# Designing a minibinder against a DUF1349 protein

The target is a DUF1349 domain-containing protein, possibly just one domain of it.

Target sequence: MTIDTAPMTWLNPPPRSEERNGDLHVWSGPKTDFWQGTYYGFHRDDAHFLHQPRQGDFTADVSFSARYEELYDQAGMMVRADATHWMKCGIEYTDGAMHFSVVVTNRNSDWSAFRLDHAFDRMGVRVTRTGDALFIQYRTDRMEDWRMARLAWFDPAFVEVAVGPAFCSPQRAGFEAVFHAFSLTDPLSREIH

Its site combines strands with loops bearing Asn12, Pro13 to Pro15, Pro30, Lys31 and Asp45. A 63-residue minibinder meets it mainly through a long loop and helix 2.

Starting binder: NDFSDEEPLTEEEREEIIELLKEYYEEEGIYDYNPGTAFDFDEYEDWELRWLYQLMKYRLANR

Here is the predicted structure of the unmutated complex.
């Protein structure tokens, strides 16, 4: 399984990225983040986002590994209309542990996180857009089934969005992540239970 | 595997880049993560300053 970057473009290109054996290796710039205001008061839009455009509904899958070492090292996927309307999700390192993190921004950021209860190497993240909703799931390399992380509203007026891998480190430079796969397809059918 | 393989900045280039970054960050209202705290660009390595400068130019071109 490989990542095909040919149809993709960087928002905030990282200082270094390299394709190796079908994997995309990336290293973050210093003190990078996506966040709009809530609680902390700052506005940051300088995290790294490798994206392609998508109209309408979809399912996006990403597979990645990273060297989580410092507070808020993070990697995953983003769905973005503009600087103040987006969703990012994936692994975020805090309290010495990996957490699954979702931030939904509708002018102001709304953050949820929960601690992952096992060790793993690869994370899989799946986001399905259906109408006005993003259905967010995860599956580590130690899991058989997808688990729901969040169901979030995303304004259906944004018909075209940018979708793709994202990563950053708010506290340091040189956070290393490896993206193993990315796919963007028509939406999977599902029942939410 | 470090980022020091880029050509170093001269002292003049470093000072000019820092001045431009300070002006840009102030105009845009971009602060360090402590609210109201300016970035201390003097503490950054040359490669970090090069990248921040390139990012600034990118964002100005795509605003």
């Amino acid at each position: 399984m490989t990542i095909d970057t040919a149809p993709m473009t960087w928002l905030n290109p990282p200082p270094r990225s390299e394709e190796r054996n079908g994997d995309l290796h990336v290293w973050s710039g210093p003190k990078t983040d996506f966040w709009q205001g809530t609680y902390y008061g700052f506005h940051r839009d300088d995290a790294h986002f490798l994206h392609q455009p998508r109209q309408g509904d979809f399912t996006a899958d990403v597979s990645f590994s990273a060297r989580y070492e410092e507070l808020y090292d993070q990697a995953g996927m983003m769905v973005r209309a503009d600087a103040t309307h987006w969703m990012k999700c994936g692994i975020e390192y805090t309290d010495g542990a990996m957490h699954f993190s979702v931030v939904v921004t509708n002018r102001n950021s709304d953050w949820s996180a929960f601690r992952l209860d096992h060790a793993f190497d690869r994370m899989g993240v799946r986001v399905t857009r259906t109408g006005d909703a993003l259905f967010i799931q995860y599956r580590t390399d130690r899991m058989e089934d997808w688990r729901m992380a969040r169901l979030a509203w995303f304004d259906p007026a944004f018909v075209e969005v940018a979708v793709g891998p994202a990563f950053c480190s708010p506290q340091r430079a040189g956070f290393e992540a490896v993206f193993h796969a990315f796919s963007l397809t028509d939406p999977l059918s599902r029942e939410i239970h | 595997n470090d980022f020091s393989d880029e050509e170093p900045l001269t002292e003049e280039e470093r000072e000019e880049i820092i001045e431009l970054l300070k002006e840009y960050y102030e105009e845009e209202g971009i602060y360090d993560y402590n609210p109201g705290t300016a970035f201390d660009f003097d503490e950054y390595e040359d490669w970090e300053l090069r990248w921040l400068y390139q990012l600034m130019k990118y964002r100005l071109a795509n605003r």

Every structure and binding outcome here is computed, with nothing measured. Mutations are always in the binder, and each variant is compared with the baseline, the best design so far.

## The charged contacts

Problem: Is Tyr31Phe/Arg59Glu predicted to hurt or help binding?

Solution: It hurts badly, leaving no reliable pose. In the baseline, Tyr31 only grazes target Arg44, while helix 2's Arg59 hydrogen-bonds to target Asn12 and forms a salt bridge with target Asp45. Glutamate could repel that aspartate, though the lost tyrosine hydroxyl may also matter.

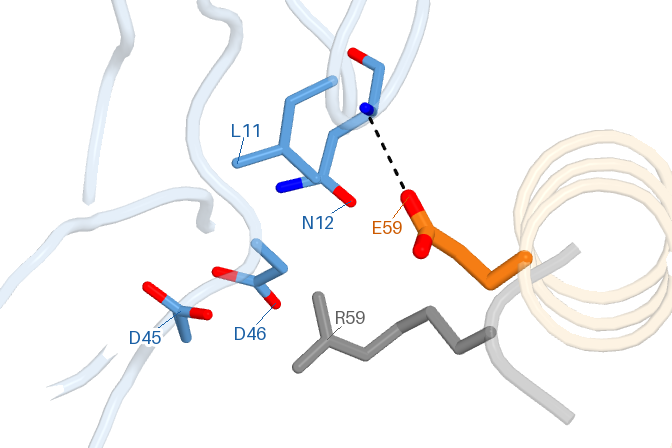
Arg59Glu beside target Leu11, Asn12, Asp45 and Asp46, with the old side chain gray, the new orange and target residues blue. Only one of the repeated predictions is pictured each time, with dashes for its possible hydrogen bonds; the text follows the consensus of the predictions, so the two can differ.

Problem: Is Tyr33Glu/Arg59Tyr tolerated without loss of predicted affinity?

Solution: No, predicted affinity falls and the pose shifts. The loop's Tyr33 lies against target Lys31, Asp33, Phe42, Arg44 and Pro170; Glu33 makes only a backbone hydrogen bond with target His43. Tyr59 still bonds to target Asn12 but cannot form a salt bridge. Either loss could be responsible.

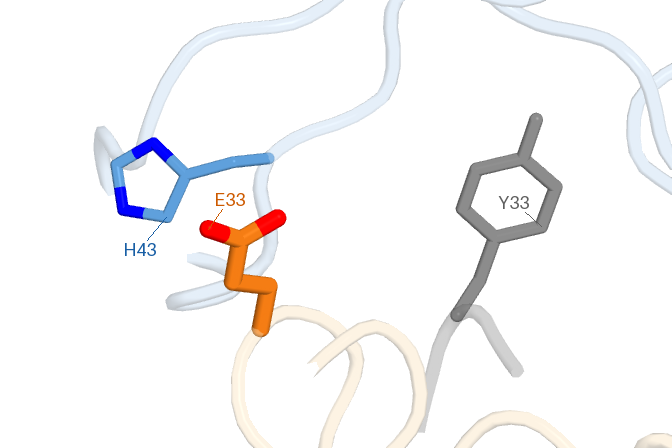
Tyr33Glu near target His43, with the old binder overlaid on the new pose.

Problem: How does Asp32Trp/Glu48Val affect the computed favourability of binding?

Solution: It goes down sharply, and no dependable pose emerges. Tryptophan cannot replace loop Asp32's salt bridge to target Lys31. Valine, a poor helix former, may also be ill suited to helix 2, where Glu48 rests on target Pro30.

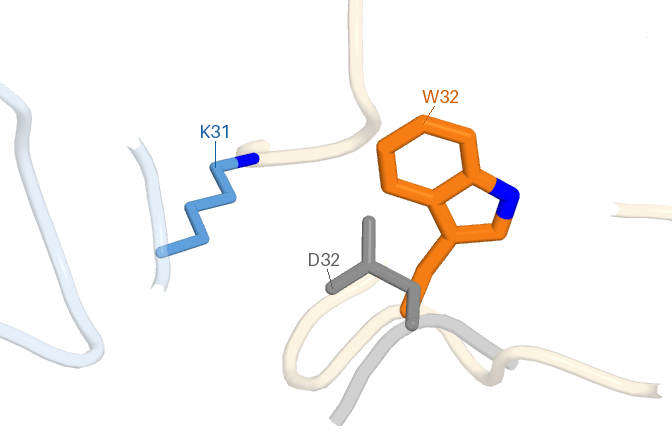
Asp32Trp beside target Lys31.

## Around target Pro30 and Asn12

Problem: So if I introduce Glu48Leu/Leu55Tyr, does predicted binding go down?

Solution: Yes, it drops. Leu48 trades target Pro30 for Ala173. Further along helix 2, Tyr55 keeps leucine's contact with target Asn12 and adds a hydrogen bond to the target's Asp46 backbone. But binder Tyr44 leaves target Pro30 and binder Tyr33 loses a hydrogen bond, perhaps outweighing that gain.

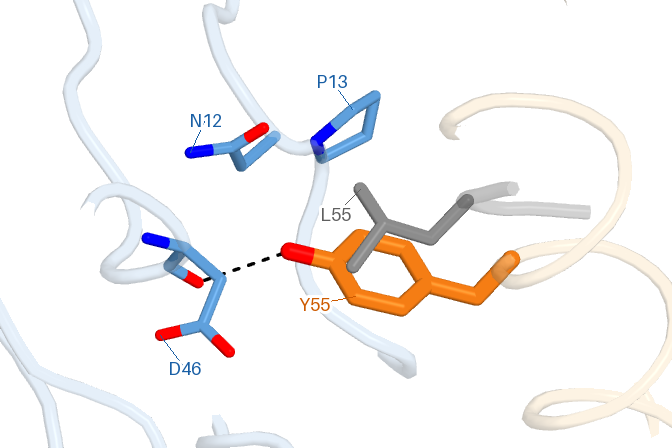
Leu55Tyr with target Asn12, Pro13 and Asp46.

Problem: Does Ser4Asp/Tyr44Phe hurt or help in the prediction?

Solution: It hurts greatly, with no trustworthy pose. Ser4, near the N-terminus, has no stable target contact, and loop Tyr44 leans on target Pro30. Phenylalanine keeps the ring, so the contacts do not explain this.

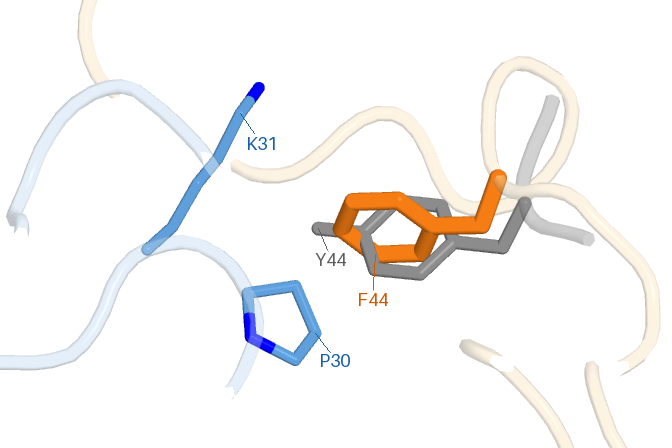
Tyr44Phe with target Pro30 and Lys31.

Problem: Is Asn34Asp/Tyr58Trp tolerated without loss of modelled affinity?

Solution: Yes, and modelled affinity even improves. Loop position 34 makes no steady contact either way. On helix 2, Tyr58 only skims the target, whereas Trp58 settles against target Leu11 and Pro13. The larger ring plausibly covers more nonpolar surface, though Asp34 may contribute. Both mutations enter the baseline.

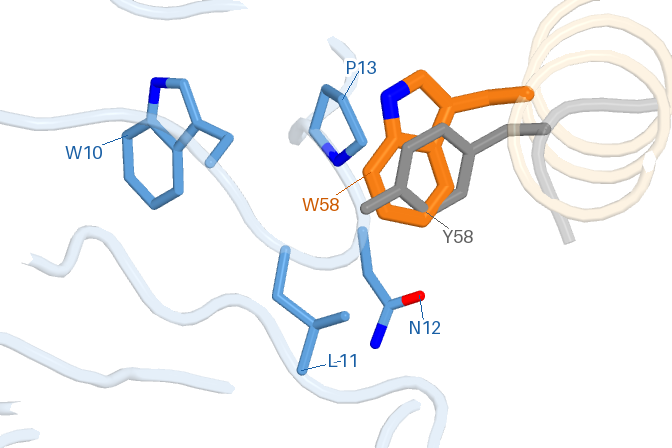
Tyr58Trp with target Trp10, Leu11, Asn12 and Pro13.

Problem: What happens to the predicted favourability of binding with Glu48Asn/Arg59Asn?

Solution: It falls steeply. Asn48 keeps target Pro30 but loses Ala173, and Asn59 gives up all of arginine's bonds to target Asn12 and Asp45. Binder Leu55 and Trp58 shed contacts too, suggesting that the shorter side chains loosen helix 2.

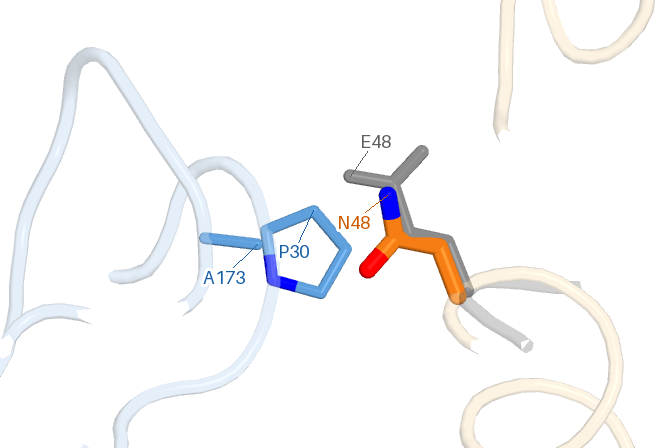
Glu48Asn with target Pro30 and Ala173.

Problem: If I introduce Phe39Tyr/Trp58Tyr, is binding expected to go down?

Solution: Yes, it weakens in the prediction. In the loop, Phe39's packing on target Arg44 becomes a hydrogen bond, while Tyr58 loses tryptophan's hold on target Leu11 and Pro13. This fits a benefit from Trp58 without isolating it.

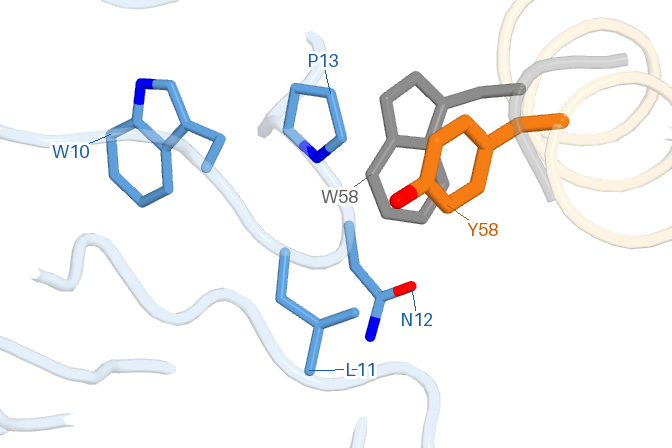
Trp58Tyr with target Trp10, Leu11, Asn12 and Pro13.

Problem: Should Tyr31Phe/Arg59Leu hurt or help, according to the computation?

Solution: It hurts severely, and no convincing pose remains. Leucine cannot reproduce arginine's polar bonds to target Asn12 and Asp45. No negative charge is added this time, so repulsion cannot explain both Tyr31Phe variants, and the shared phenylalanine remains a suspect.

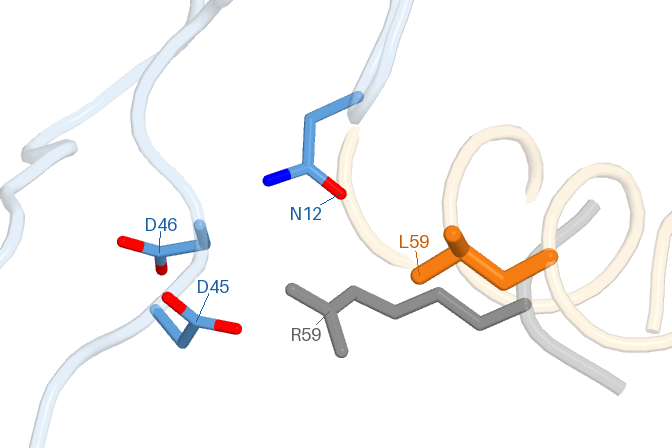
Arg59Leu with target Asn12, Asp45 and Asp46.

Problem: Can the binder take Tyr44Glu/Glu48Leu without losing predicted affinity?

Solution: No, the predicted loss is large and the pose unreliable. Both original residues touch target Pro30, and Glu48 also reaches target Ala173. Changing them together may disrupt the cover over that proline.

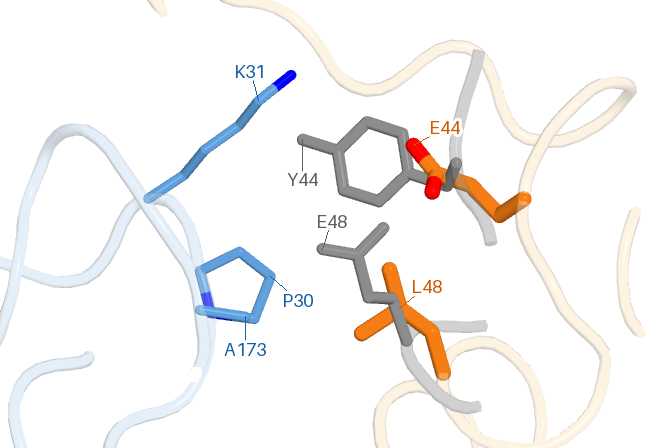
Tyr44Glu/Glu48Leu with target Pro30, Lys31 and Ala173.

Problem: How is the modelled favourability of binding affected by Phe39Tyr/Tyr44Ser?

Solution: It goes far down, in a shifted pose. Ser44 loses target Pro30. Tyr39 keeps target Arg44 and adds packing and hydrogen bonds around target Pro30, Lys31 and Asp46, but binder Asp32 loses its salt bridge. The new bonds apparently cannot compensate for the rearrangement.

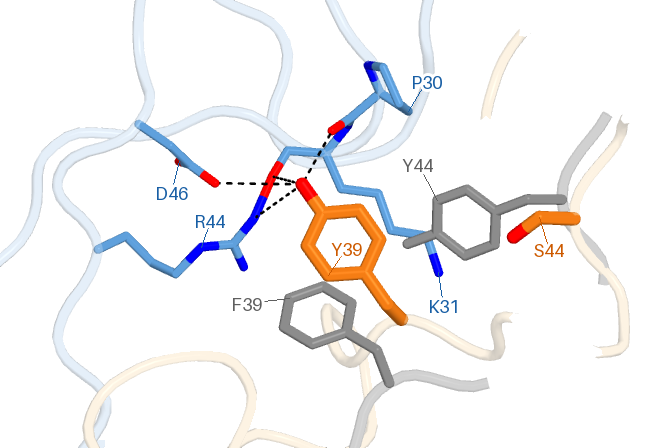
Phe39Tyr/Tyr44Ser with target Pro30, Lys31, Arg44 and Asp46.

## Target Lys31 and the proline stretch

Problem: Suppose I introduce Tyr31Phe/Asp32Thr: does computed binding go down?

Solution: Yes, by a wide margin. Phe31, like tyrosine, hardly reaches the target. Neutral Thr32 forfeits the salt bridge to target Lys31, and neighbouring Tyr33 loses its hydrogen bond to the target's Pro170 backbone. The missing charge is a plausible cause, but Tyr31Phe again confounds it.

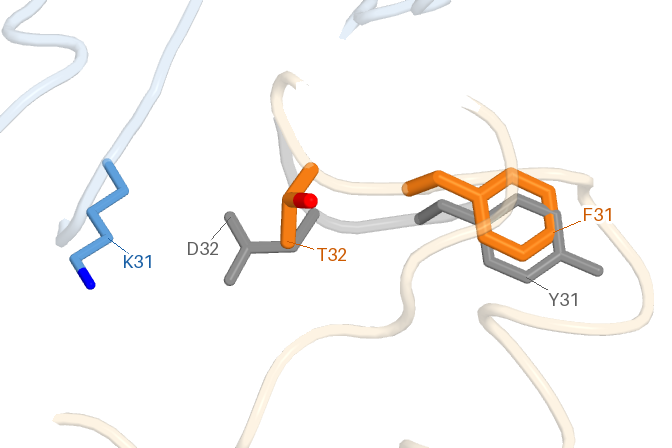
Tyr31Phe/Asp32Thr near target Lys31.

Problem: Does Asp32Glu/Trp51Val hurt or help predicted binding?

Solution: It hurts. Glu32 preserves the salt bridge to target Lys31. Trp51, on helix 2, hydrogen-bonds to the target's Pro13 backbone and contacts its Pro14, Pro15, Gly29, Pro30, Thr32 and His48. Val51 retains only Pro15 and Pro30, so it probably underfills this space.

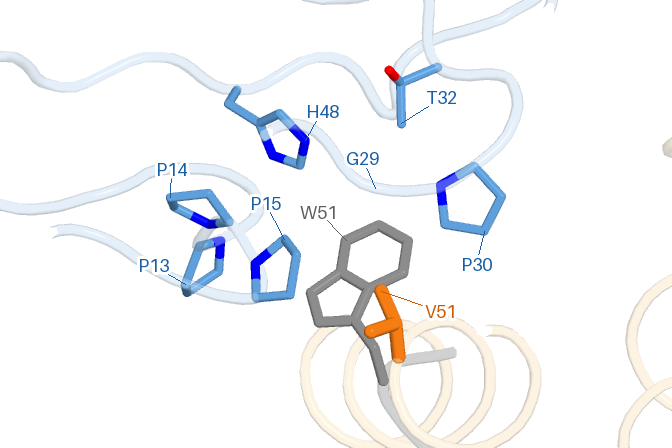
Trp51Val with target Pro13 to Pro15, Gly29, Pro30, Thr32 and His48.

Problem: Is Ala38Pro/Trp58Arg tolerated without loss of computed affinity?

Solution: Yes, computed affinity is about unchanged, and the baseline stays. Loop position 38 has no lasting contact before or after. Arg58 loses target Leu11 but keeps Pro13, so a long side chain may suffice here. Binder Arg59's salt bridge disappears without evident cost.

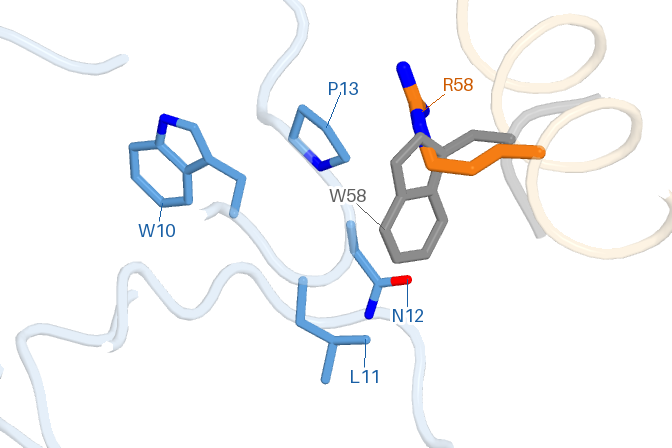
Trp58Arg with target Trp10, Leu11, Asn12 and Pro13.

Problem: Which way does Ile17Val/Trp51Tyr move the predicted favourability of binding?

Solution: It goes up. Position 17, in helix 1, makes no steady target contact with either residue. Tyr51 loses target Thr32 and His48 but keeps the Pro13 backbone bond and the packing on Pro14, Pro15, Gly29 and Pro30. Aromatic rings suit prolines, and the smaller one may fit better, though Val17 could contribute. Both mutations join the baseline.

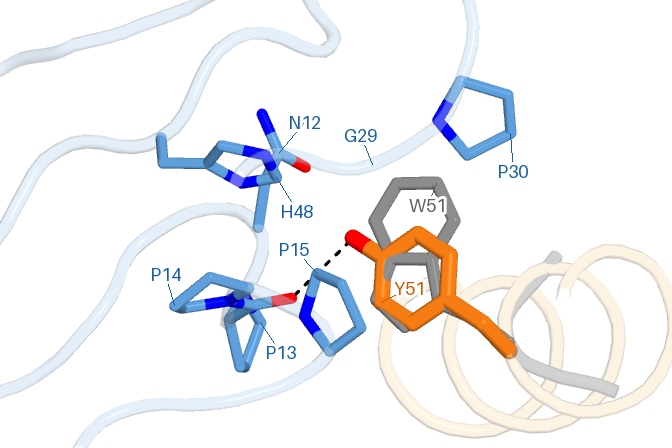
Trp51Tyr with target Asn12, Pro13 to Pro15, Gly29, Pro30 and His48.

## Near target Arg16, Arg44 and Asp46

Problem: If I introduce Asn1Glu/Tyr31Trp, does modelled binding go down?

Solution: No, it holds steady, and the baseline is retained. Before and after, position 1 just brushes target Arg16 and position 31 target Arg44. Tryptophan, like tyrosine but unlike phenylalanine, can donate a hydrogen bond, though the contacts show no such role.

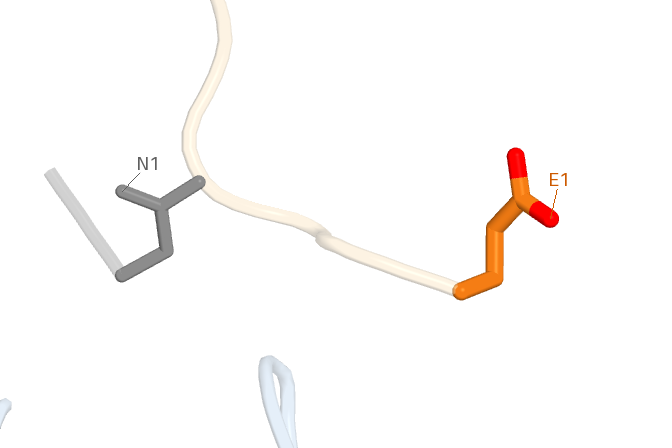
Asn1Glu, with the old binder overlaid on the new pose and no target residue close enough to draw.

Problem: Is Glu27Arg/Arg59Lys expected to hurt or help binding?

Solution: Neither, so the baseline stands. Position 27, in helix 1, has no steady target contact either way. Arg59 now bonds to target Asn12 and rests on target Asp46; Lys59 keeps only the hydrogen bond. A long, positive donor seems sufficient.

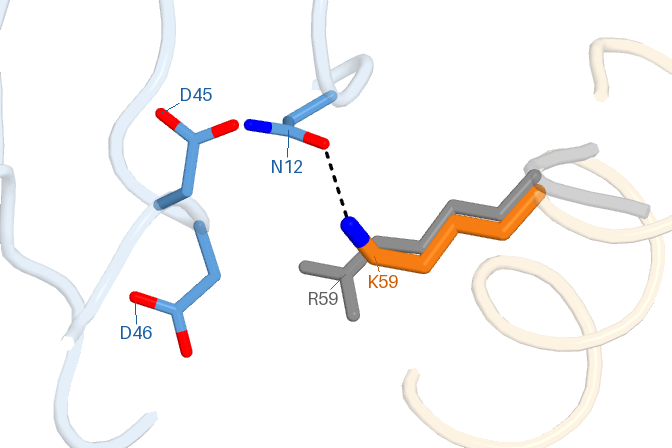
Arg59Lys with target Asn12, Asp45 and Asp46.

## What this target wants

The best design carries Ile17Val/Asn34Asp/Trp51Tyr/Tyr58Trp. It is predicted to bind far better than the starting binder, with a confidently modelled interface.

Final binder: NDFSDEEPLTEEEREEVIELLKEYYEEEGIYDYDPGTAFDFDEYEDWELRYLYQLMKWRLANR

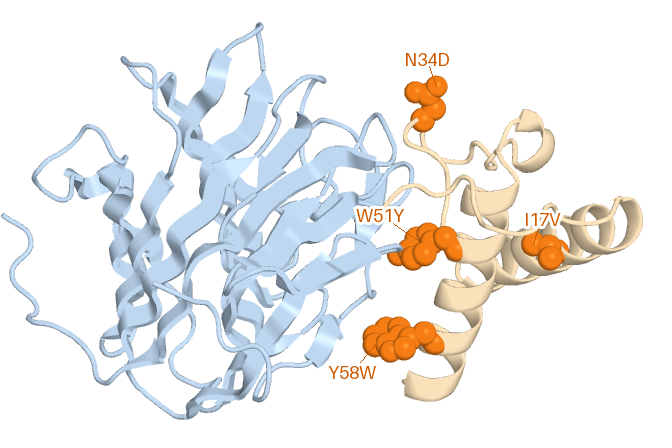
The final complex, with the target pale blue, the binder pale orange and side chains changed from the start as orange spheres.

Because mutations come in pairs, each position's role is an inference. On helix 2, the predictions favor an aromatic hydrogen-bond donor at 51, preferably tyrosine, among the target's prolines. They favor tryptophan at 58 over target Leu11 and Pro13, with arginine a possible substitute, and arginine or lysine at 59 beside target Asn12.

In the binder's loop, they favor an acid at 32 for target Lys31, Tyr33 against target Phe42, Arg44 and Pro170, and Phe39 on target Arg44. Binder Tyr44 and Glu48 are best left covering target Pro30, and Leu55 against target Asn12.

The predictions discourage phenylalanine at binder position 31, neutral residues at 32, valine at 51, and acidic or neutral residues at 59. They also caution against buying new hydrogen bonds at the expense of packing on the target's prolines.